# Nanobody design against an Imm45 family immunity protein

The target is an Imm45 family immunity protein from Aliarcobacter butzleri.

Target sequence: MIDAKNWIEIKDYDKNEIYRGSYFLFNTKYPFEDRVIMMLCQNKIDEEYPFFLITITGNKAGIFPYCVLPKDCLNKDSISVNTNWLINNWNKWVNEETALTSLYIKSNLDISEIDIILTE

Starting nanobody, numbered sequentially like the target: QVQLVESGGGLVQAGGSLRLSCAASRRLINAYSIAWFRQAPGKEREFVAKIGNVFTPPTYGDSVKGRFTISRDKGKNTVYLQMDSLKPEDTAVYYCAAILLDDESTSPSAAEYWGQGTQVTVSS

Co-folded model of the target and the binder:
């Protein structure tokens, strides 16, 4: 199914902290493609909503923040999203139809994971 | 199935207030602007107000600016239209509609989904 280095089903993610720059892969519907990747971004403008997701794949990539996450998502000791909170609240804040068995997380993308071929 | 459900219509005296609600799925709220249109008997549907996501300011029709306020509850899948200083000319069926977030149009033809409508009647 998904054979991406470091993509982990959200229920198997063993850390309490999800930091900005993490990616989520999940199924969706029109007006999005059948599957999307979104990136977790820090929102320093609004303390009530310290994080947002932005689509990075498909024809909606980069156009608008998709949704925000409330400050309830925060861990006490870091600027990060609490994993348990996100699992329990994904369907409320992000996508009501996501099966958690089909929600994947990837930590930060490393440049070493990108196969760059420069021609001409 | 996509659903938009209006509520809160009714009869009110001129100068009074009403609050309309539009319940929508989370997928609609995150992917679409939610707009209100109204249609008085014998007239075309008229744009009232539109609200996008958290980062996009609301848009209002000229005839309602300063009197109507559109808002959304980020924790619920609901958009509200607060209607103050109501006039008999505001009498209409009010429809909530969904327009793609990247579509800036306020024309009824831009709406992909429509609610059933709720009647607002303003008496003199």
């Amino acid at each position: 199914m998904i054979d991406a280095k470091n993509w982990i089903e959200i229920k198997d993610y063993d850390k309490n902290e999800i930091y900005r720059g993490s990616y989520f892969l999940f199924n969706t519907k029109y007006p999005f493609e059948d599957r999307v990747i979104m990136m977790l971004c820090q929102n320093k403008i609004d303390e009530e909503y310290p994080f947002f997701l932005i689509t990075i794949t498909g024809n909606k990539a980069g156009i608008f923040p998709y949704c925000v996450l409330p400050k309830d998502c925060l861990n006490k000791d870091s600027i990060s999203v609490n994993t348990n909170w996100l699992i329990n609240n994904w369907n409320k804040w992000v996508n009501e139809e996501t099966a958690l068995t089909s929600l994947y997380i990837k930590s930060n993308l490393d440049i070493s994971e990108i196969d760059i071929i420069l021609t001409e | 199935q996509v659903q938009l459900v209006e509520s809160g219509g009714g009869l009110v005296q001129a100068g009074g207030s009403l609050r309309l609600s539009c319940a929508a799925s989370r997928r609609l709220i995150n992917a679409y602007s939610i707009a209100w249109f109204r249609q008085a008997p014998g007239k075309e549907r008229e744009f009232v107000a539109k609200i996008g996501n958290v980062f996009t300011p609301p848009t209002y029709g000229d005839s309602v600016k300063g009197r109507f306020t559109i808002s959304r509850d980020k924790g619920k899948n609901t958009v509200y239209l607060q209607m103050d200083s109501l006039k008999p000319e505001d009498t209409a069926v009010y429809y909530c509609a969904a327009i793609l977030l990247d579509d800036e149009s306020t024309s009824p033809s831009a709406a992909e989904y429509w609610g059933q409508g709720t009647q607002v009647t303003v008496s003199s």

All structures and binding outcomes here are computed from modelled interfaces, not measured.

## CDR1 and CDR3

Swapping the binder's asparagine 30 to leucine in CDR1 and glutamate 112 to glutamine in CDR3 appears highly detrimental to predicted binding. Asn30 originally hydrogen bonds to the backbone of target Val94, and Glu112 to target Tyr30. Leucine's side chain cannot form such a bond, but the variant has no reliable placement, and neither swap can be blamed alone.

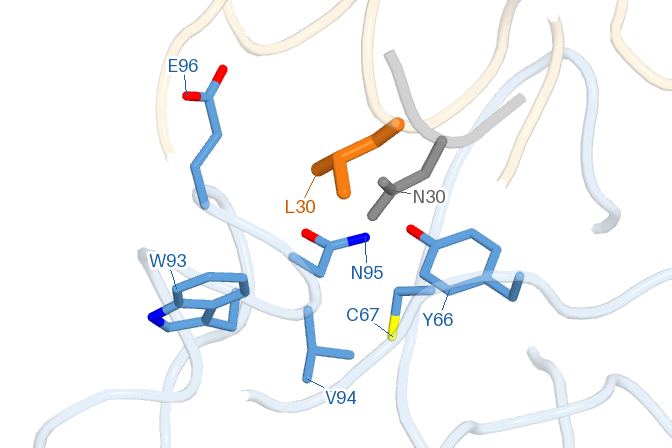
Asparagine 30 to leucine near target Tyr66 and Val94, with the old side chain gray, the new one orange and target residues blue. Dashes in these pictures mark polar contacts in a single prediction; the text follows the consensus of the predictions, so the two can differ.

On the next prediction, leucine 101 to phenylalanine with aspartate 102 to glycine would make binding weaker. In the starting CDR3, Leu101 rests against target Phe64, while Asp102 forms a salt bridge with target Lys60. Glycine removes that charge, a plausible cost, though the variant's position is uncertain.

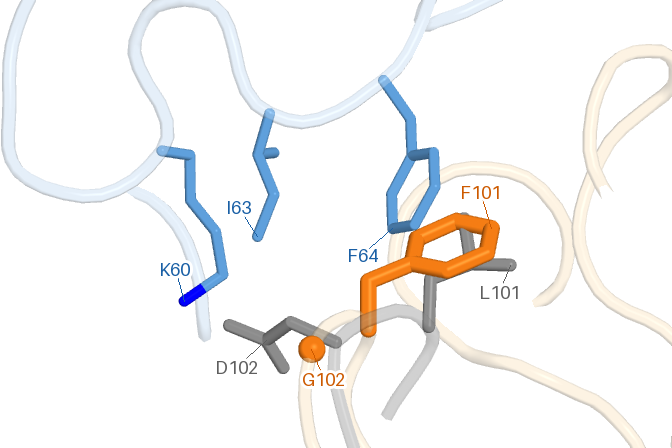
Leucine 101 to phenylalanine and aspartate 102 to glycine beside target Lys60, Ile63 and Phe64.

With alanine 31 to serine introduced in CDR1, predicted affinity holds steady. Alanine touches target Pro31 and Phe32, whereas serine keeps only Pro31. The hydroxyl finds no partner, and the starting design remains the parent sequence.

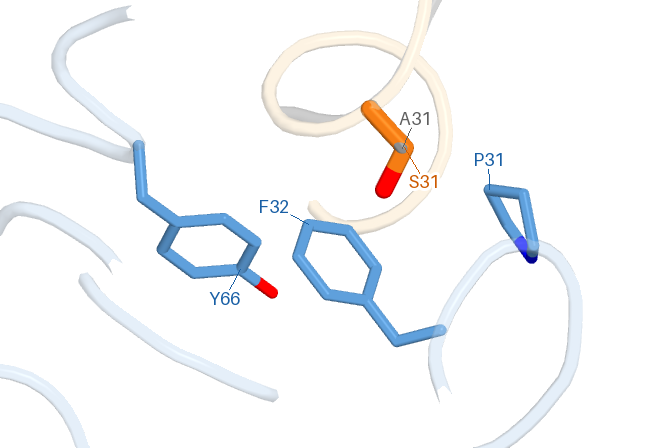
Alanine 31 to serine near target Pro31, Phe32 and Tyr66.

## Around target Lys29 and Glu96

When it comes to arginine 27 to serine in CDR1, modelled binding gets better. Arginine lies against target Lys29 and bonds to the backbone of target Tyr30. Serine instead hydrogen bonds to target Glu96 through both backbone and side chain. Those bonds, and removing a positive charge beside a lysine, may explain the gain. Ser27 joins the parent sequence.

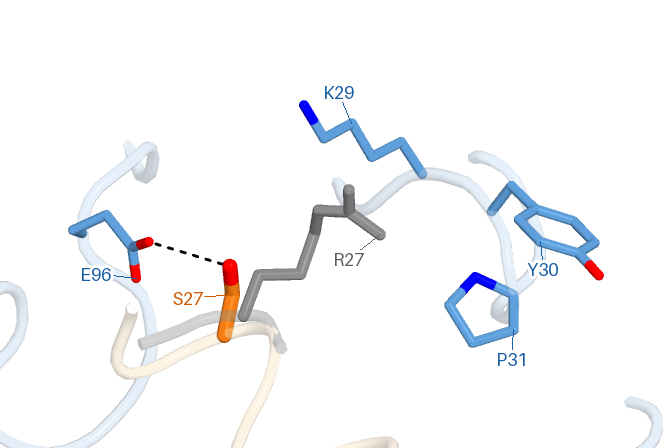
Arginine 27 to serine with target Lys29, Tyr30 and Glu96.

For leucine 28 to proline in CDR1 with threonine 56 to isoleucine in CDR2, the computed verdict is inconsequential. Leu28 has no lasting contact, whereas proline meets the target loop from Lys29 to Phe32, and Ile56 firms up a marginal contact with target Phe64. Binder Arg26 meanwhile loses target Lys92 and Trp93, perhaps offsetting these gains.

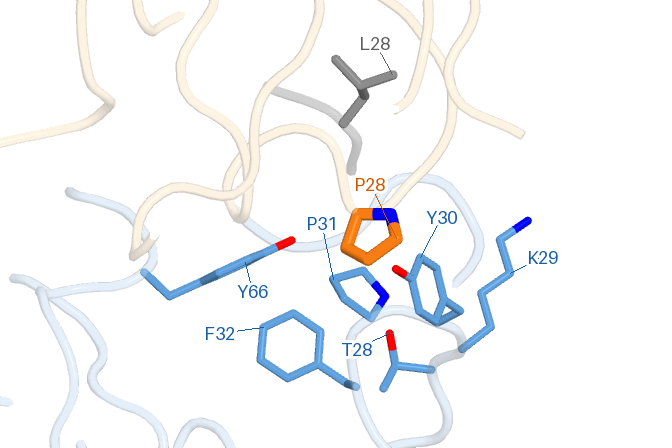
Leucine 28 to proline beside target Thr28 to Phe32, with the old binder laid onto the new pose.

Leucine 28 to proline alone also appears inconsequential for predicted binding. Proline reaches the same loop and Arg26 loses the same partners, so Ile56 seems to have added little. Neither variant is kept.

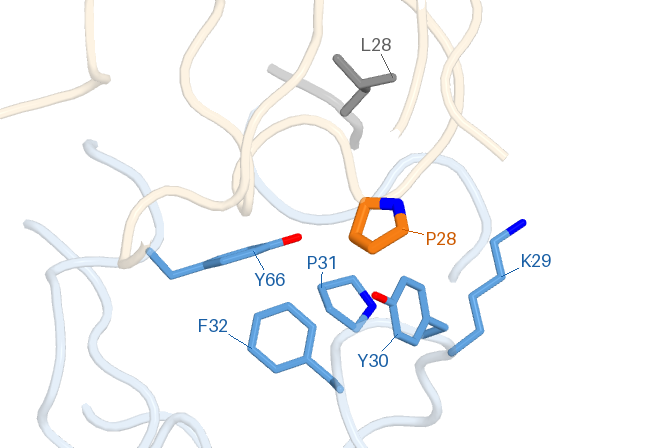
Leucine 28 to proline near target Lys29 to Phe32, with the old binder superimposed on the new pose.

## Around target Lys60 and Phe64

On this prediction, three CDR3 swaps, leucine 100 to glycine, leucine 101 to phenylalanine and aspartate 102 to leucine, would make binding much weaker. They remove the side chain touching target Pro31 and the charge paired with target Lys60, while adding bulk beside target Phe64. Any of these could matter, and the variant cannot be placed with confidence.

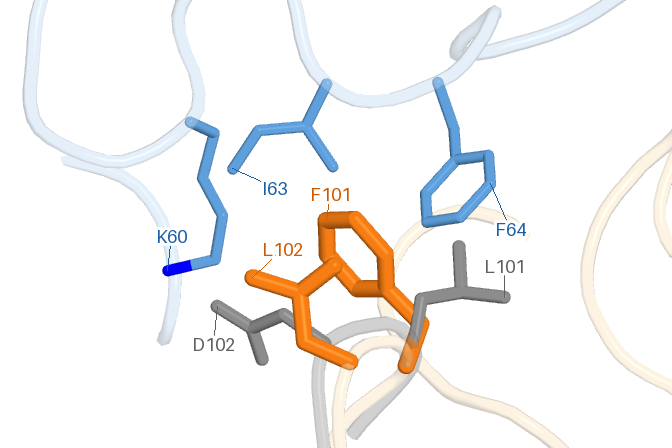
Leucine 101 to phenylalanine and aspartate 102 to leucine near target Lys60, Ile63 and Phe64.

With leucine 101 to valine introduced, expected affinity is about unchanged. Both side chains reach target Phe64, suggesting that a smaller aliphatic group suffices. The parent sequence keeps leucine.

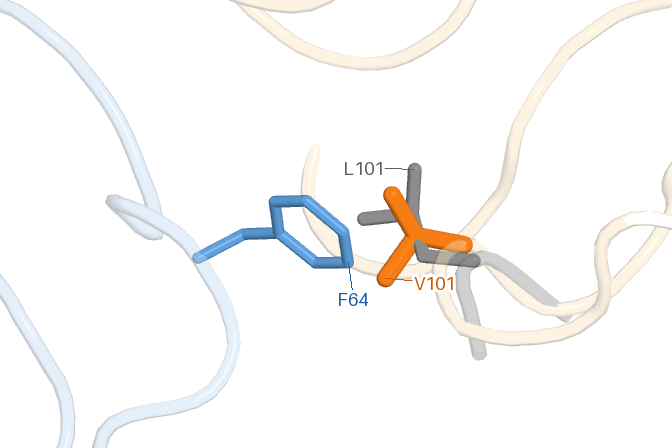
Leucine 101 to valine beside target Phe64.

## CDR2 and CDR1

As for valine 54 to proline and phenylalanine 55 to tyrosine in CDR2, with aspartate 103 to asparagine in CDR3, modelled binding improves. Where Phe55 touches target Pro65, Tyr55 hydrogen bonds to target Asn43 and Asp46 and contacts Ile45 and Val68. Framework Lys74 also gains a salt bridge to target Asp46. Position 54 loses its contact with target Val68, and position 103 has no stable partner either way. The new hydroxyl is a likely contributor, though it is not tested alone. All three swaps carry forward.

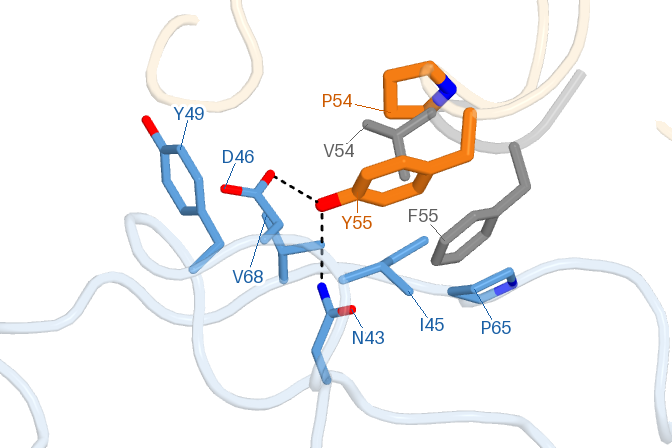
Valine 54 to proline and phenylalanine 55 to tyrosine among target Asn43, Asp46, Pro65 and Val68.

For arginine 26 to isoleucine with leucine 28 to proline in CDR1, the predicted verdict is beneficial. The binder shifts, and position 26 gives up target Lys92 and Trp93, only grazing Glu96. Pro28 meets target Lys29, Pro31 and Phe32, and the backbone of binder Ile29 bonds to target Glu96. Proline alone was neutral earlier, so the gain may depend on Ile26 or the changed parent sequence. Both swaps are kept.

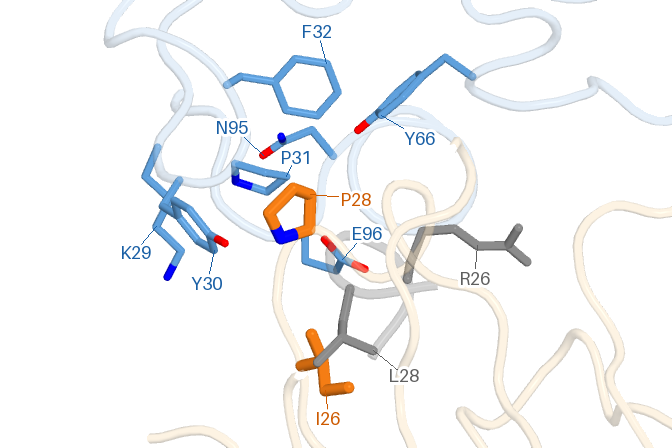
Arginine 26 to isoleucine and leucine 28 to proline near target Lys29, Pro31, Phe32 and Glu96.

## The target's Pro31, Asp46 and Lys60 loops

Alanine 31 to glutamate in CDR1 with tyrosine 113 to leucine in CDR3 appears strongly detrimental to predicted binding. Glu31 keeps alanine's partners and adds hydrogen bonds to target Tyr66 and Asn95, but the binder moves and its Pro28 loses target Lys29 and Pro31. Position 113 loses a faint contact with target Tyr30. Glutamate may be too large here, although the swaps are not separated.

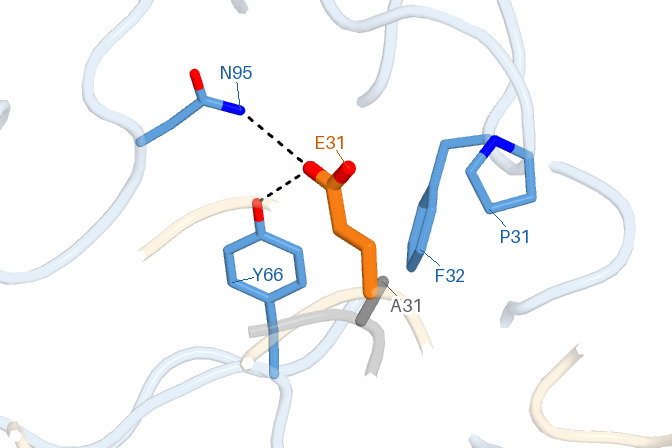
Alanine 31 to glutamate among target Pro31, Phe32, Tyr66 and Asn95.

As modelled, serine 27 to arginine, tyrosine 55 to phenylalanine and alanine 111 to valine would together weaken binding. Arg27 lies against target Glu96 and Glu97 but lacks serine's hydrogen bond. Phe55 loses tyrosine's bonds to target Asn43 and the Tyr49 backbone. CDR3 position 111 has no lasting contact either way, so the lost hydroxyls are the likelier cause.

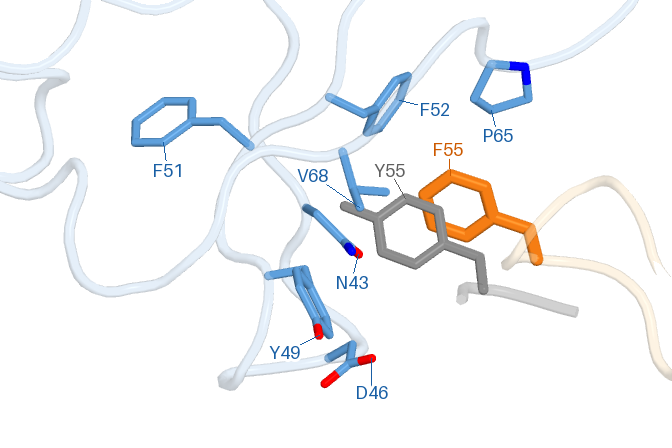
Tyrosine 55 to phenylalanine near target Asn43, Tyr49, Phe52 and Pro65.

With aspartate 102 to tryptophan and glutamate 112 to arginine introduced, predicted affinity falls sharply. CDR3 loses the acids that engage target Lys60 and Tyr30, and no dependable pose emerges. Lost bonds, added bulk and reversed charge could all contribute.

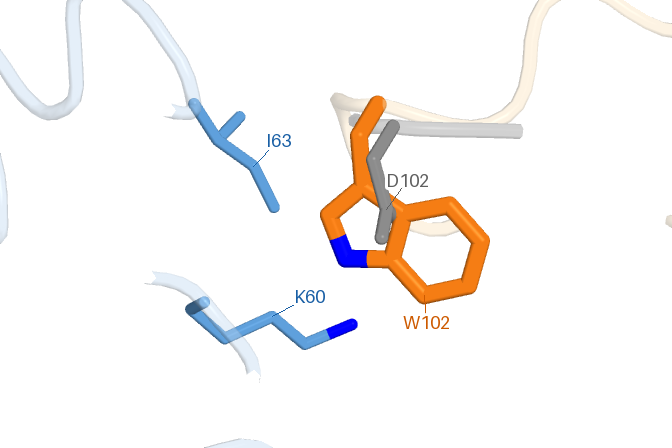
Aspartate 102 to tryptophan near target Lys60 and Ile63, with the variant laid onto the earlier design's pose.

When it comes to proline 54 to tyrosine, computed binding gets worse. In this parent sequence, Pro54 touches target Tyr49 and Val68. Tyrosine keeps both and bonds to target Asp46, but binder Tyr55 loses its close fit against target Asn43 and Asp46. The neighbouring rings may compete for space.

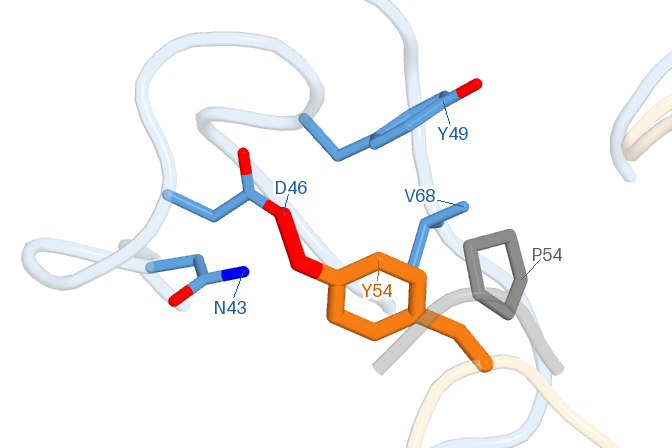
Proline 54 to tyrosine beside target Asn43, Asp46, Tyr49 and Val68.

For serine 27 to arginine, proline 28 to leucine and tyrosine 55 to phenylalanine, the predicted verdict is highly detrimental. Arg27 brings a like charge near target Lys29, Leu28 lets go of the target's Pro31 loop, and Phe55 again lacks tyrosine's hydrogen bonds. Restoring these starting residues probably weakens CDR1 and CDR2 contacts at once.

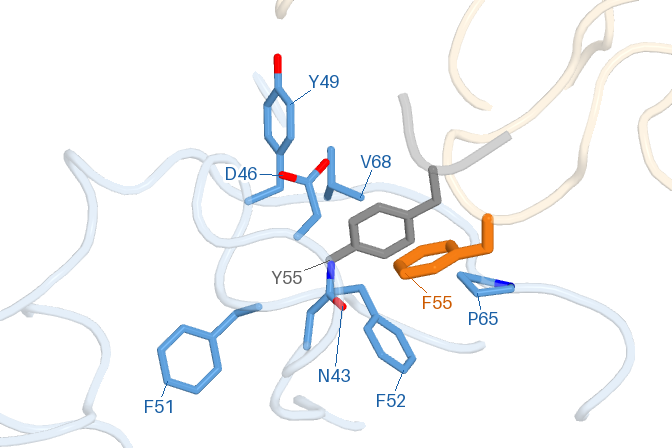
Tyrosine 55 to phenylalanine with target Asn43, Asp46, Tyr49 and Val68.

## Around target Tyr30

Proline 28 to glutamate with threonine 56 to isoleucine appears beneficial to predicted binding. Glu28 extends proline's contacts across target Thr28 to Phe32, and hydrogen bonds to target Tyr66, Asn95 and the Lys29 backbone. Binder Ser27 switches its bond from target Glu96 to Glu97. Neither residue at 56 holds a contact, which points to glutamate without isolating it. Both swaps enter the parent sequence.

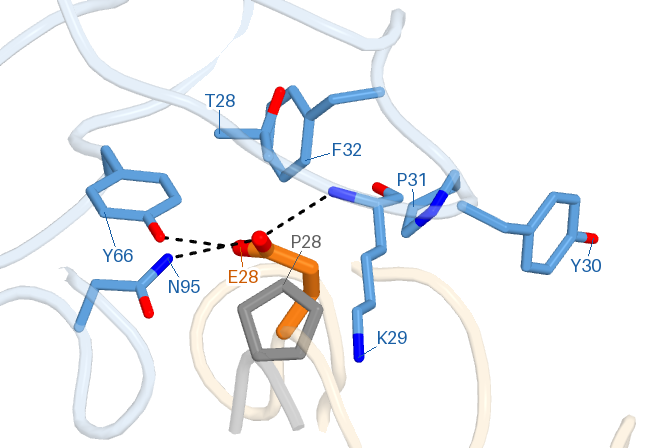
Proline 28 to glutamate among target Thr28 to Phe32, Tyr66 and Asn95.

On this prediction, leucine 100 to isoleucine with glutamate 112 to proline would make binding far weaker. Ile100 only brushes target Pro31, where leucine sits closely, and Pro112 loses glutamate's hold on target Tyr30. Binder Glu28 also loses both of those target residues, suggesting that CDR3 helps position CDR1.

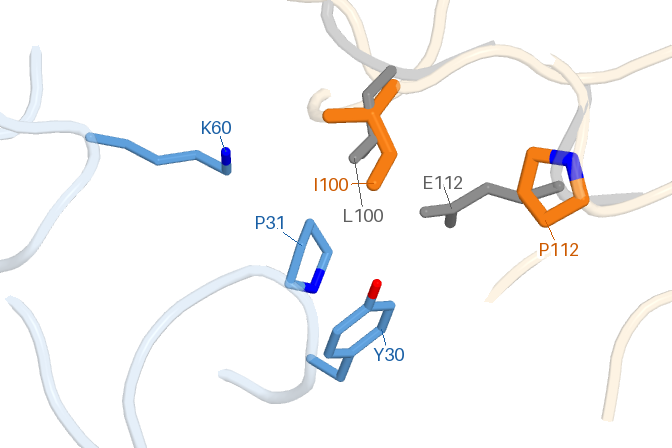
Leucine 100 to isoleucine and glutamate 112 to proline near target Tyr30, Pro31 and Lys60.

## The whole interface

The best design carries Ile26, Ser27, Glu28, Pro54, Tyr55, Ile56 and Asn103. Its interface is confidently modelled, and it is predicted to bind far better than the start.

Final sequence: QVQLVESGGGLVQAGGSLRLSCAASISEINAYSIAWFRQAPGKEREFVAKIGNPYIPPTYGDSVKGRFTISRDKGKNTVYLQMDSLKPEDTAVYYCAAILLDNESTSPSAAEYWGQGTQVTVSS

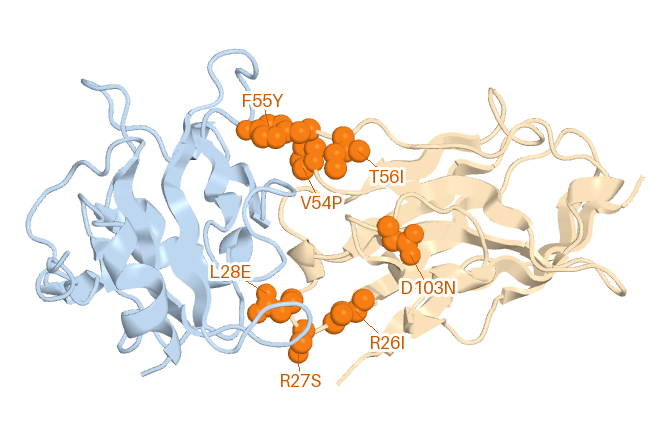
The final complex, with the target pale blue, the binder pale orange and side chains that differ from the start as orange spheres.

In CDR1, the predictions favor serine at 27 bonding to target Glu96 or Glu97, glutamate at 28 spanning the target's Pro31 loop, asparagine at 30 bonding to the target backbone, and a small residue at 31. In CDR2, they favor a compact residue at 54 beside Tyr55, which offers both a ring and a hydroxyl. Framework Lys74 supplies a positive charge for target Glu48.

In CDR3, they favor the original contacts: Leu100 against target Pro31, leucine or valine at 101 against target Phe64, and acids at 102 and 112 for target Lys60 and Tyr30. They argue against arginine at 27, bulk at 31 or 54, and replacing either of those acids, though the evidence at 102 and 112, and against bulk at 31, comes only from combined swaps.